Substitutions in a minibinder against biotin synthase

The target is biotin synthase from Bacteroidota: MTVKDIESQIFSGKNISHEQTVYISDNWATEKICELADKVRAHFMGSKIDTCSIMNARSGRCSEDCKWCSQSVHHKSKIDIYPLVGKDDAVANALDNHSKGVGRFSLVTSGRAMTDREVDKACDIYNAIAQKCSIYLCASMGLLSKNQLQRLKDCGVGHYHCNIETAPSYFSKLCTTHTFEDKLRTIDWAKEVGLKICSGGIIGMGETMAQRVEMAFVLREIGVVSIPINILNPIEGTALEAAEALSDDEVLRTFGLFRLVNPQAHIRFAGGRTRISHIQARALRSGVSAALVGDLLTTIGFNIEQDKKLFSDCGFEY

The starting binder is: MTLYEEFIRRGVELYNDEDSTDEDFFRLIEESYRAAVEEGDKELALVFAAAHQMMKNGLVDLHFR

Predicted starting complex, target first:
């Protein structure tokens, strides 16, 4: 099994098998995997990097200095602590990102599920943005009902983000308040209403490389259009003790293998970029075609200029 | 009861409490992480750290069924 054989198979539109991928994972050097993955990305995805911005839909959420909030942050009602962002603020954020060349805008939530009232407010925001600019609209709002997903689709959302987080064989070890099947059900409902699927997860939680390969194949079966890969860094949470991070080699091999398995999906450089800043350029040359720009939970345009330079230095068009 | 089982039990309580906030969930995750570290359970500690990062980044929704 040579690099040329695998390259020819992928470029002809034939997906590589699980067995072929395991062989590559076990036997190929990192540089060999990544060089092929970069070629596959260039062939199917081109040289334009797909950029996205996010805004935490619940105002007051911190994305960079997330610390355990003191008990004094208690709200008088749960609506008062983390209300949905104001429509004007969200429109301004989307317009600012659009003016800087960012291709996508997403409202994101975490924690408690969205109520129908909150989904209605999000739809008002998406409608207002669509009246003002053509930025591509995405949503990441957890385990929504099919009716709630339909409402997002009807208000102009094109992509729905719902991570599987990890491989099915590792999923039961997560701090899960829901099942892997719950994730798939939401994804299936999103597909049924006509949303494109963005789904990925986080690596470095104790899963094996074989499980990262399993994850890549599940995502292929789902038919994702974008795969965000987040890299666990325990040091990122300043209240948490450090644990051993994935090696540079493991990170780069994971990007490459995901690209080889999913040649026509975006492989998205997501959370944890700054923790691997010393290999960001190598990662962008290892099959990555997309990036989350700015702050993961809030974005007001800072760091976009640094990202534009990084992308250009790696040969991407912005 | 294991640290994992305790986390799930308390998470269910928080989810079912109409007055709970995201800060309550973050506090639970941090407490659980610290306990796993104190017990030397490195694998479980990484799982709690991942839960924290996923929730912080809006990549996980804590639903209980």
């Amino acid at each position: 099994m040579t690099v040329k054989d695998i390259e020819s198979q992928i470029f002809s539109g034939k997906n590589i098998s699980h067995e072929q991928t395991v062989y590559i994972s076990d036997n190929w050097a990192t540089e060999k995997i990544c060089e092929l993955a970069d070629k596959v990305r260039a062939h199917f995805m081109g040289s334009k990097i797909d950029t996205c911005s996010i805004m935490n839909a619940r105002s007051g959420r911190c994305s960079e200095d997330c610390k355990w909030c003191s008990q004094s942050v208690h709200h008088k009602s749960k609506i008062d602590i983390y209300p949905l962002v104001g429509k004007d603020d969200a429109v301004a954020n989307a317009l600012d990102n659009h003016s800087k060349g960012v291709g996508r805008f997403s409202l994101v939530t975490s924690g408690r599920a969205m109520t129908d009232r909150e989904v209605d407010k999000a739809c008002d925001i998406y409608n207002a943005i669509a009246q003002k600019c053509s930025i591509y609209l995405c949503a990441s709002m957890g385990l929504l009902s099919k009716n709630q997903l339909q409402r997002l689709k009807d208000c102009g959302v094109g992509h729905y983000h719902c991570n599987i987080e990890t491989a099915p064989s590792y999923f039961s070890k997560l701090c899960t308040t829901h099942t892997f099947e719950d994730k798939l059900r939401t994804i299936d409902w999103a597909k049924e209403v006509g949303l494109k699927i963005c789904s990925g997860g986080i690596i470095g939680m104790g899963e094996t490389m074989a499980q990262r390969v399993e994850m890549a194949f599940v995502l292929r079966e789902i038919g994702v259009v974008s795969i965000p890969i987040n890299i666990l860094n325990p040091i990122e949470g300043t209240a948490l003790e450090a644990a051993e991070a994935l090696s540079d080699d493991e990170v780069l091999r994971t990007f490459g293998l995901f690209r080889l398995v999913n040649p026509q999906a975006h492989i998205r450089f997501a959370g944890g970029r700054t923790r691997i800043s010393h290999i960001q350029a190598r990662a962008l040359r290892s099959g990555v075609s997309a990036a989350l720009v700015g702050d993961l939970l809030t974005t007001i345009g800072f760091n976009i200029e640094q990202d534009k330079k990084l992308f250009s230095d790696c040969g991407f068009e912005y | 009861m294991t640290l994992y089982e305790e986390f799930i039990r308390r998470g269910v309580e928080l989810y079912n409490d109409e007055d709970s906030t995201d800060e309550d969930f973050f506090r639970l995750i941090e407490e659980s992480y610290r306990a796993a570290v104190e017990e030397g359970d490195k694998e479980l500690a990484l799982v709690f750290a991942a839960a924290h990062q996923m929730m912080k980044n809006g990549l996980v929704d804590l639903h209980f069924r």

All structures and binding effects here are computed rather than measured, and may be mistaken.

Q: Does H63T improve the starting binder's affinity for the target?

A: No, predicted affinity is steady. In binder helix 4, H63 lies against target A113 and L143. The smaller threonine gives up that packing but hydrogen-bonds through its backbone to target T176 and T177, which may compensate. The start remains the working design.

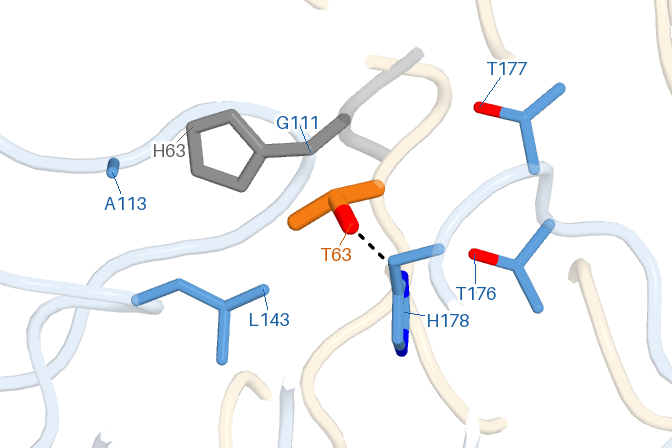
H63T, with the old side chain in gray, the new one in orange, and target residues including A113, L143, T176 and T177 in blue. The close-ups each come from a single predicted structure, whose polar contacts are dashed; only those that persist from model to model count as bonds in the text.

Q: Does the F26S variant lose or gain affinity relative to the working design?

A: Neither gain nor loss is predicted, and F26 stays. Neither residue at this helix 2 position has a stable target contact, which may explain why the ring is dispensable here even though the binder shifts.

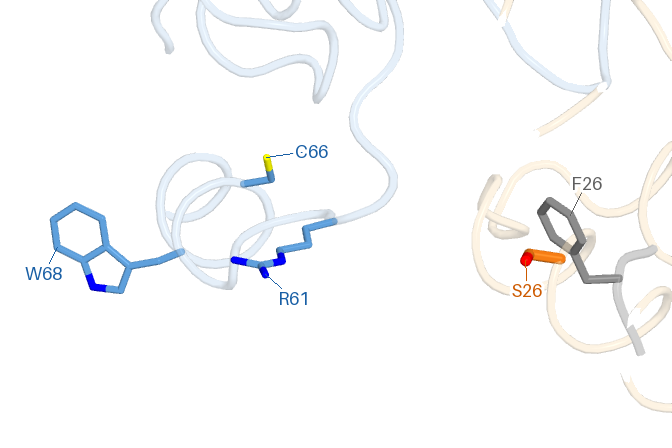
F26S, with target R61, C66 and W68.

Q: What do T21N and E23N together do to the interaction?

A: Nothing notable; the modelled interaction holds. Neither original residue engages the target consistently. Binder N21, in a loop, now rests on target I81, while N23 in helix 2 grazes target D65. These contacts apparently add little, and neither substitution is kept.

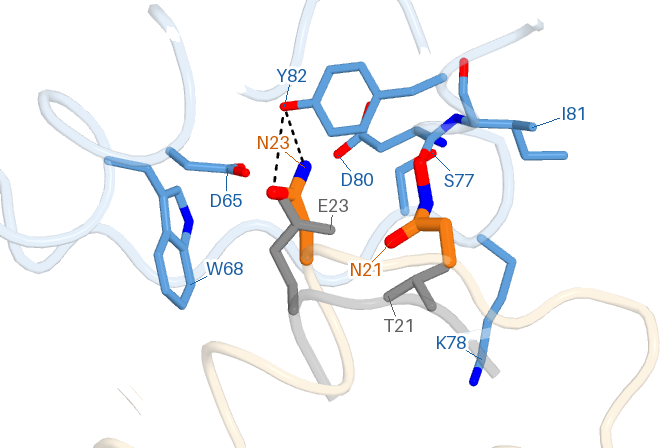
T21N and E23N, with target residues including D65, I81 and Y82.

Q: Does E18W hurt binding?

A: Yes, it hurts predicted binding badly and is dropped. Binder loop residue E18 only brushes target K78 and R112, and with tryptophan the binder cannot be placed reliably. A bulky ring may suit these positive neighbors less than an acid does, but there are no dependable new contacts to confirm that.

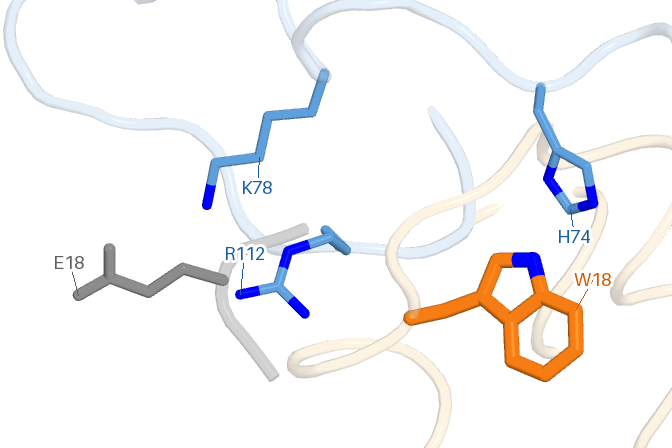
E18W laid onto the earlier design's pose, with target H74, K78 and R112.

Q: Where does E23M with E30I belong: stronger binder, weaker binder, or no change?

A: No change is predicted. Both helix 2 positions lack lasting target contacts before and after, so the new hydrophobic side chains seem to find nothing to bury against. The pair is set aside.

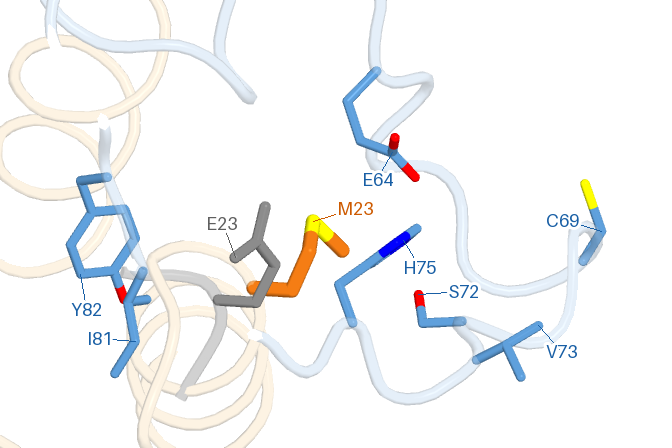
E23M, with target residues including E64, V73 and Y82.

Q: Does Y4K with V12K improve affinity?

A: Yes, predicted affinity improves, and both helix 1 substitutions enter the working design. Binder Y4 leans on target L174 and hydrogen-bonds to its backbone. K4 bonds to the backbones of both target S172 and L174 and lies against C175. Binder K12 reaches target T177, whereas V12 has no regular partner. Lysine's long stem and hydrogen-donating tip plausibly suit this stretch, but the step cannot divide the credit between the two.

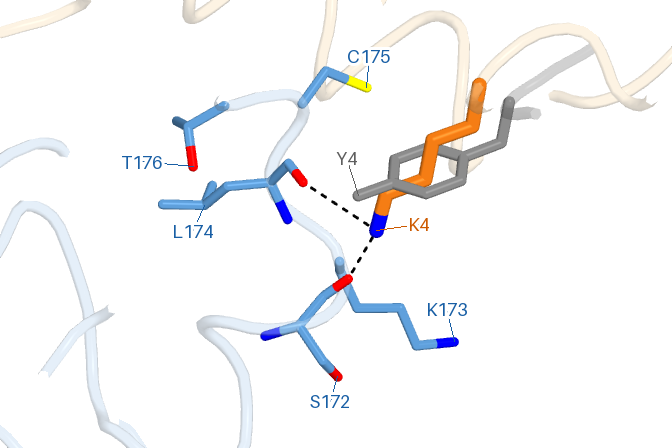
Y4K, with target S172, K173, L174, C175 and T176.

Q: Does the S20Y variant lose or gain affinity?

A: It gains predicted affinity and becomes the working design. Binder loop residue S20 only skims target Y82 and R112, while Y20 packs against R112 and hydrogen-bonds to its backbone. Tyrosine's longer reach probably closes a gap. A salt bridge also forms between binder D22 and target R58.

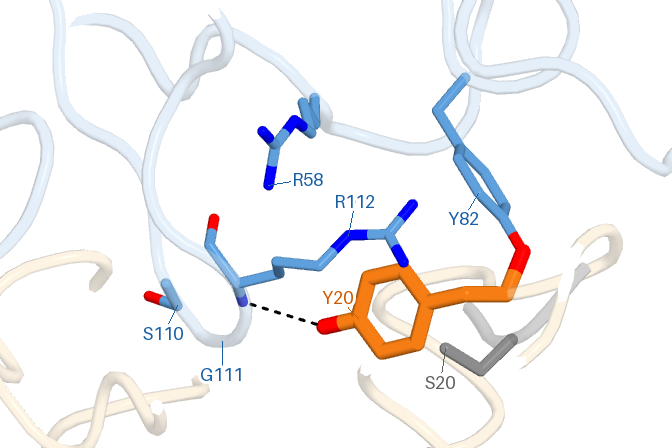
S20Y, with target residues including R58, Y82 and R112.

Q: What does H63F do to the interaction?

A: It loosens the modelled interaction, so H63 stays. By now binder H63 nestles along target T109 to A113 and hydrogen-bonds to the backbones of G111 and G142. Phenylalanine's ring cannot form those bonds, and it ends up against target C175 and T176 as the binder moves. The lost polarity may matter, although threonine is tolerated in the starting design, where H63 lacks those bonds.

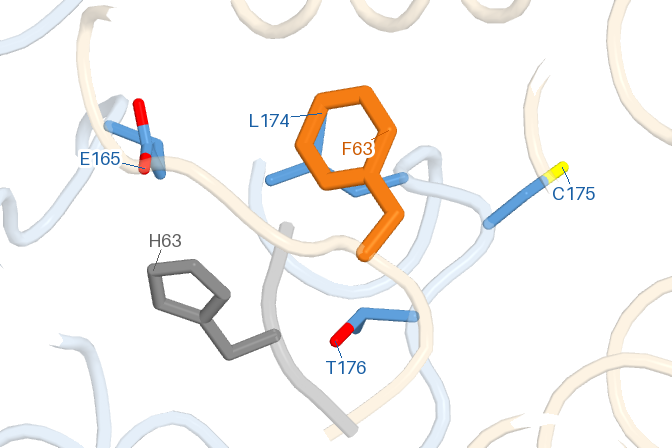
H63F, with the old binder laid onto the new pose and target E165, L174, C175 and T176.

Q: Does D19P hurt binding?

A: Yes, it hurts predicted binding and is not kept. Binder D19 has no persistent target contact, and P19 scarcely reaches target I81. Binder D22 loses its salt bridge to target R58, and binder H63 its bond to target G142. Proline's rigid backbone may distort the loop that also carries binder Y20.

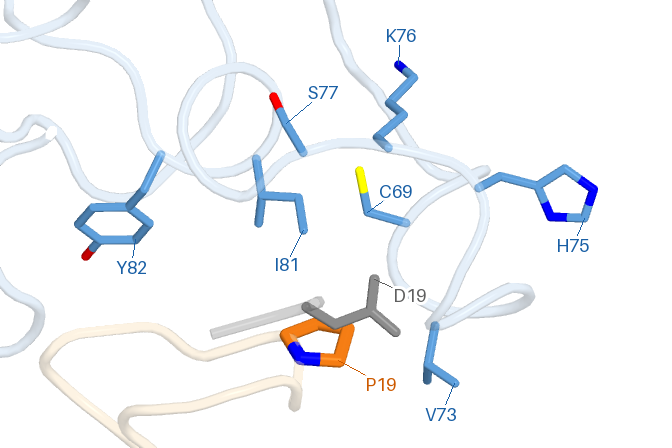
D19P, with target residues including S77, I81 and Y82.

Q: Where does I29A belong: stronger binder, weaker binder, or no change?

A: A stronger binder, by prediction, and A29 joins the working design. In helix 2, I29 has no settled target contact and A29 merely grazes target I235, so the benefit is probably indirect. The binder repositions, bringing its D22 and F26 against target G111 and its E30 against target I235, though binder Y20 loses its bond to the target R112 backbone. Less bulk may let the helix seat differently.

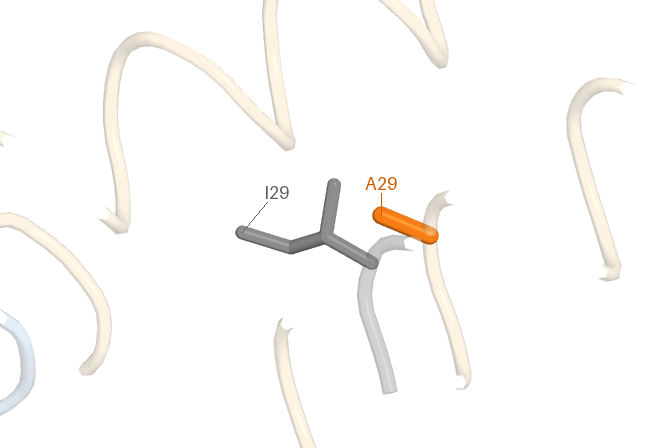
I29A, with no target residue close enough to be drawn.

Q: Does N57S improve affinity?

A: No, predicted affinity drops sharply, and N57 stays. At the end of binder helix 3, N57 lightly touches target T109, while S57 brushes target I54, L296 and L297. The binder shifts, pulling its D22 and F26 off target G111. The faint contacts at position 57 do not by themselves explain so large a loss.

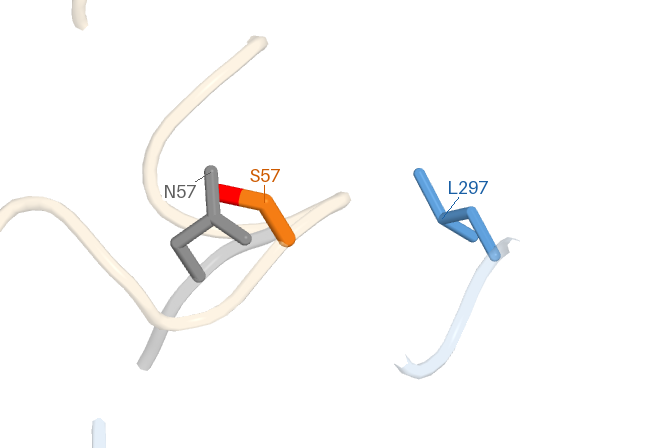
N57S, with the old binder laid onto the new pose and target L297.

Q: Does the variant with E18D and E23M lose or gain affinity?

A: It loses a great deal of predicted affinity and is discarded. Neither acid at binder position 18 holds a target contact, and position 23 trades a glancing touch on target Y82 for one on S59. The binder moves, again parting its D22 and F26 from target G111. The earlier tolerance of E23M alongside E30I casts suspicion on E18D, but this step does not isolate it.

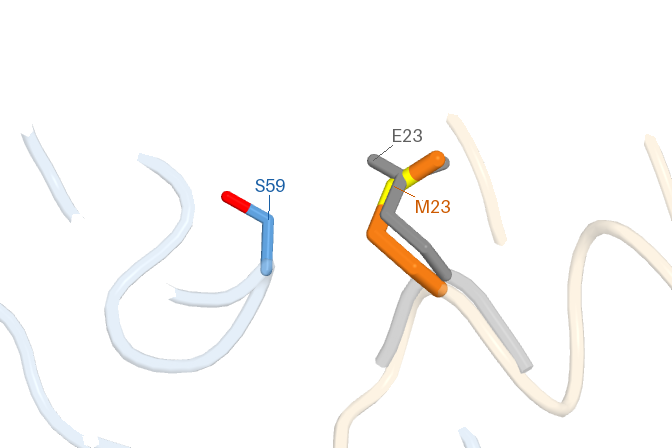
E23M, with the old binder laid onto the new pose and target S59.

Q: What does Q53T do to the interaction?

A: It greatly loosens the modelled interaction, so Q53 stays. From binder helix 3, Q53 fits against target I202 and L232 and hydrogen-bonds to the N233 backbone. T53 keeps no stable contact, and the binder shifts. Short, branched threonine probably cannot span the distance.

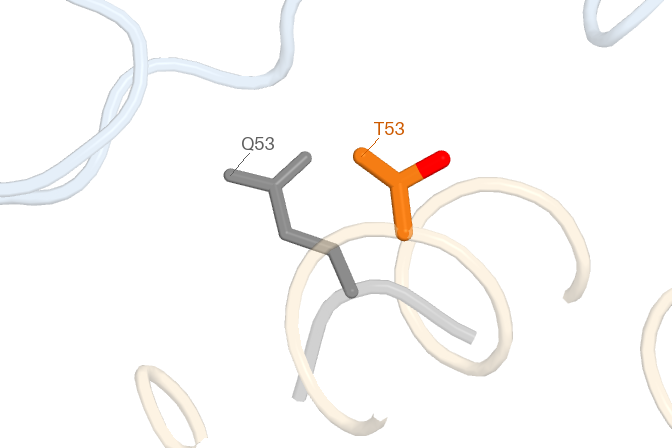
Q53T, with the old binder laid onto the new pose and no target residue near enough to be drawn.

Q: Does V60K hurt binding?

A: Yes, it hurts predicted binding severely and is dropped. In binder helix 4, V60 sits against target G111 and R112 and shares a backbone hydrogen bond with G111. In the displaced binder, K60 only skims target V108, S140, N163 and E165. A long, charged side chain seems ill suited to such a close backbone approach.

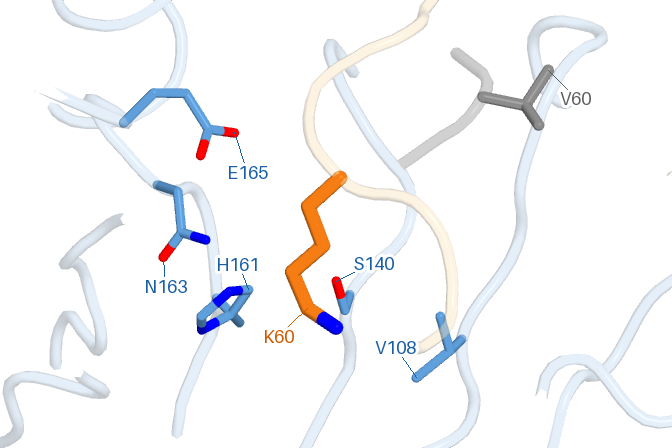
V60K, with the old binder laid onto the new pose and target residues including V108, S140, N163 and E165.

Q: Where does G58N belong: stronger binder, weaker binder, or no change?

A: A much weaker binder, by prediction, so G58 stays. This glycine links binder helices 3 and 4 and bonds backbone to backbone with target T109. N58 instead hydrogen-bonds to target N56 and S110, but the binder moves and its I8 leaves target T176 and T177. The turn may need glycine's small size and flexibility.

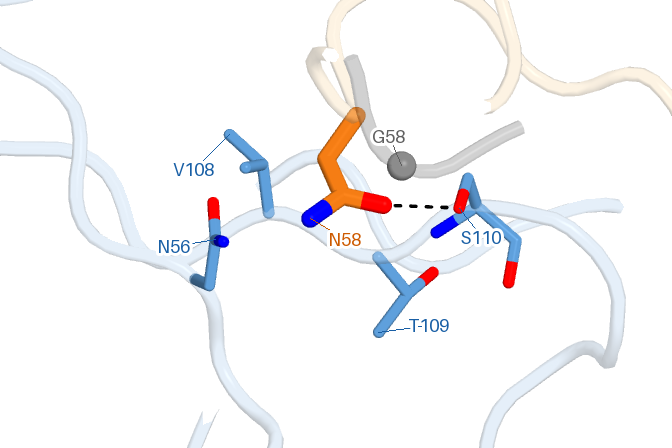
G58N, with the old binder laid onto the new pose and target N56, V108, T109 and S110.

The best design carries Y4K, V12K, S20Y and I29A and is predicted to bind far better than the start: MTLKEEFIRRGKELYNDEDYTDEDFFRLAEESYRAAVEEGDKELALVFAAAHQMMKNGLVDLHFR

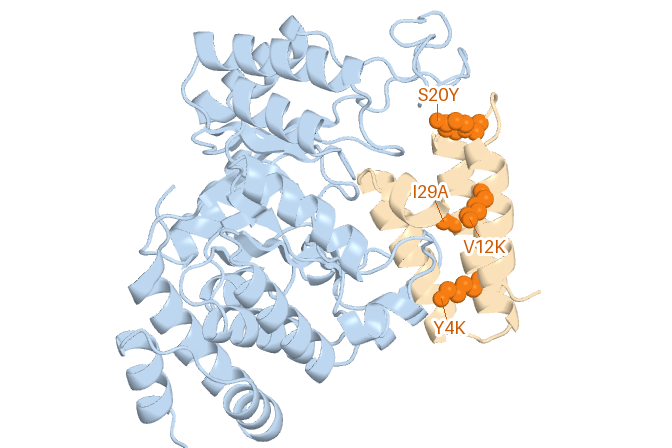
The final complex, with the target pale blue, the binder pale orange and the side chains that differ from the start as orange spheres.

The predictions favor a binder that engages three target regions, often through their backbone. Along target S172 to H178, they favor a long hydrogen-bond donor at binder position 4, tested only together with K12, amid hydrophobic packing from binder F7, I8, V47, F48 and L62. At the target's T109 to A113 loop, they favor a large polar aromatic at binder position 20, glycine at 58 and a compact nonpolar residue at 60. Around target I202, M205 and L232 to I235, they favor the reach and amide of binder Q53, flanked by nonpolar L46, A50 and M54.

Elsewhere on the binder, they favor a small residue at 29 and keeping E18, N57 and H63. They disfavor tryptophan at 18, proline at 19, phenylalanine at 63, shorter side chains at 53 or 57, and larger ones at 58 or 60.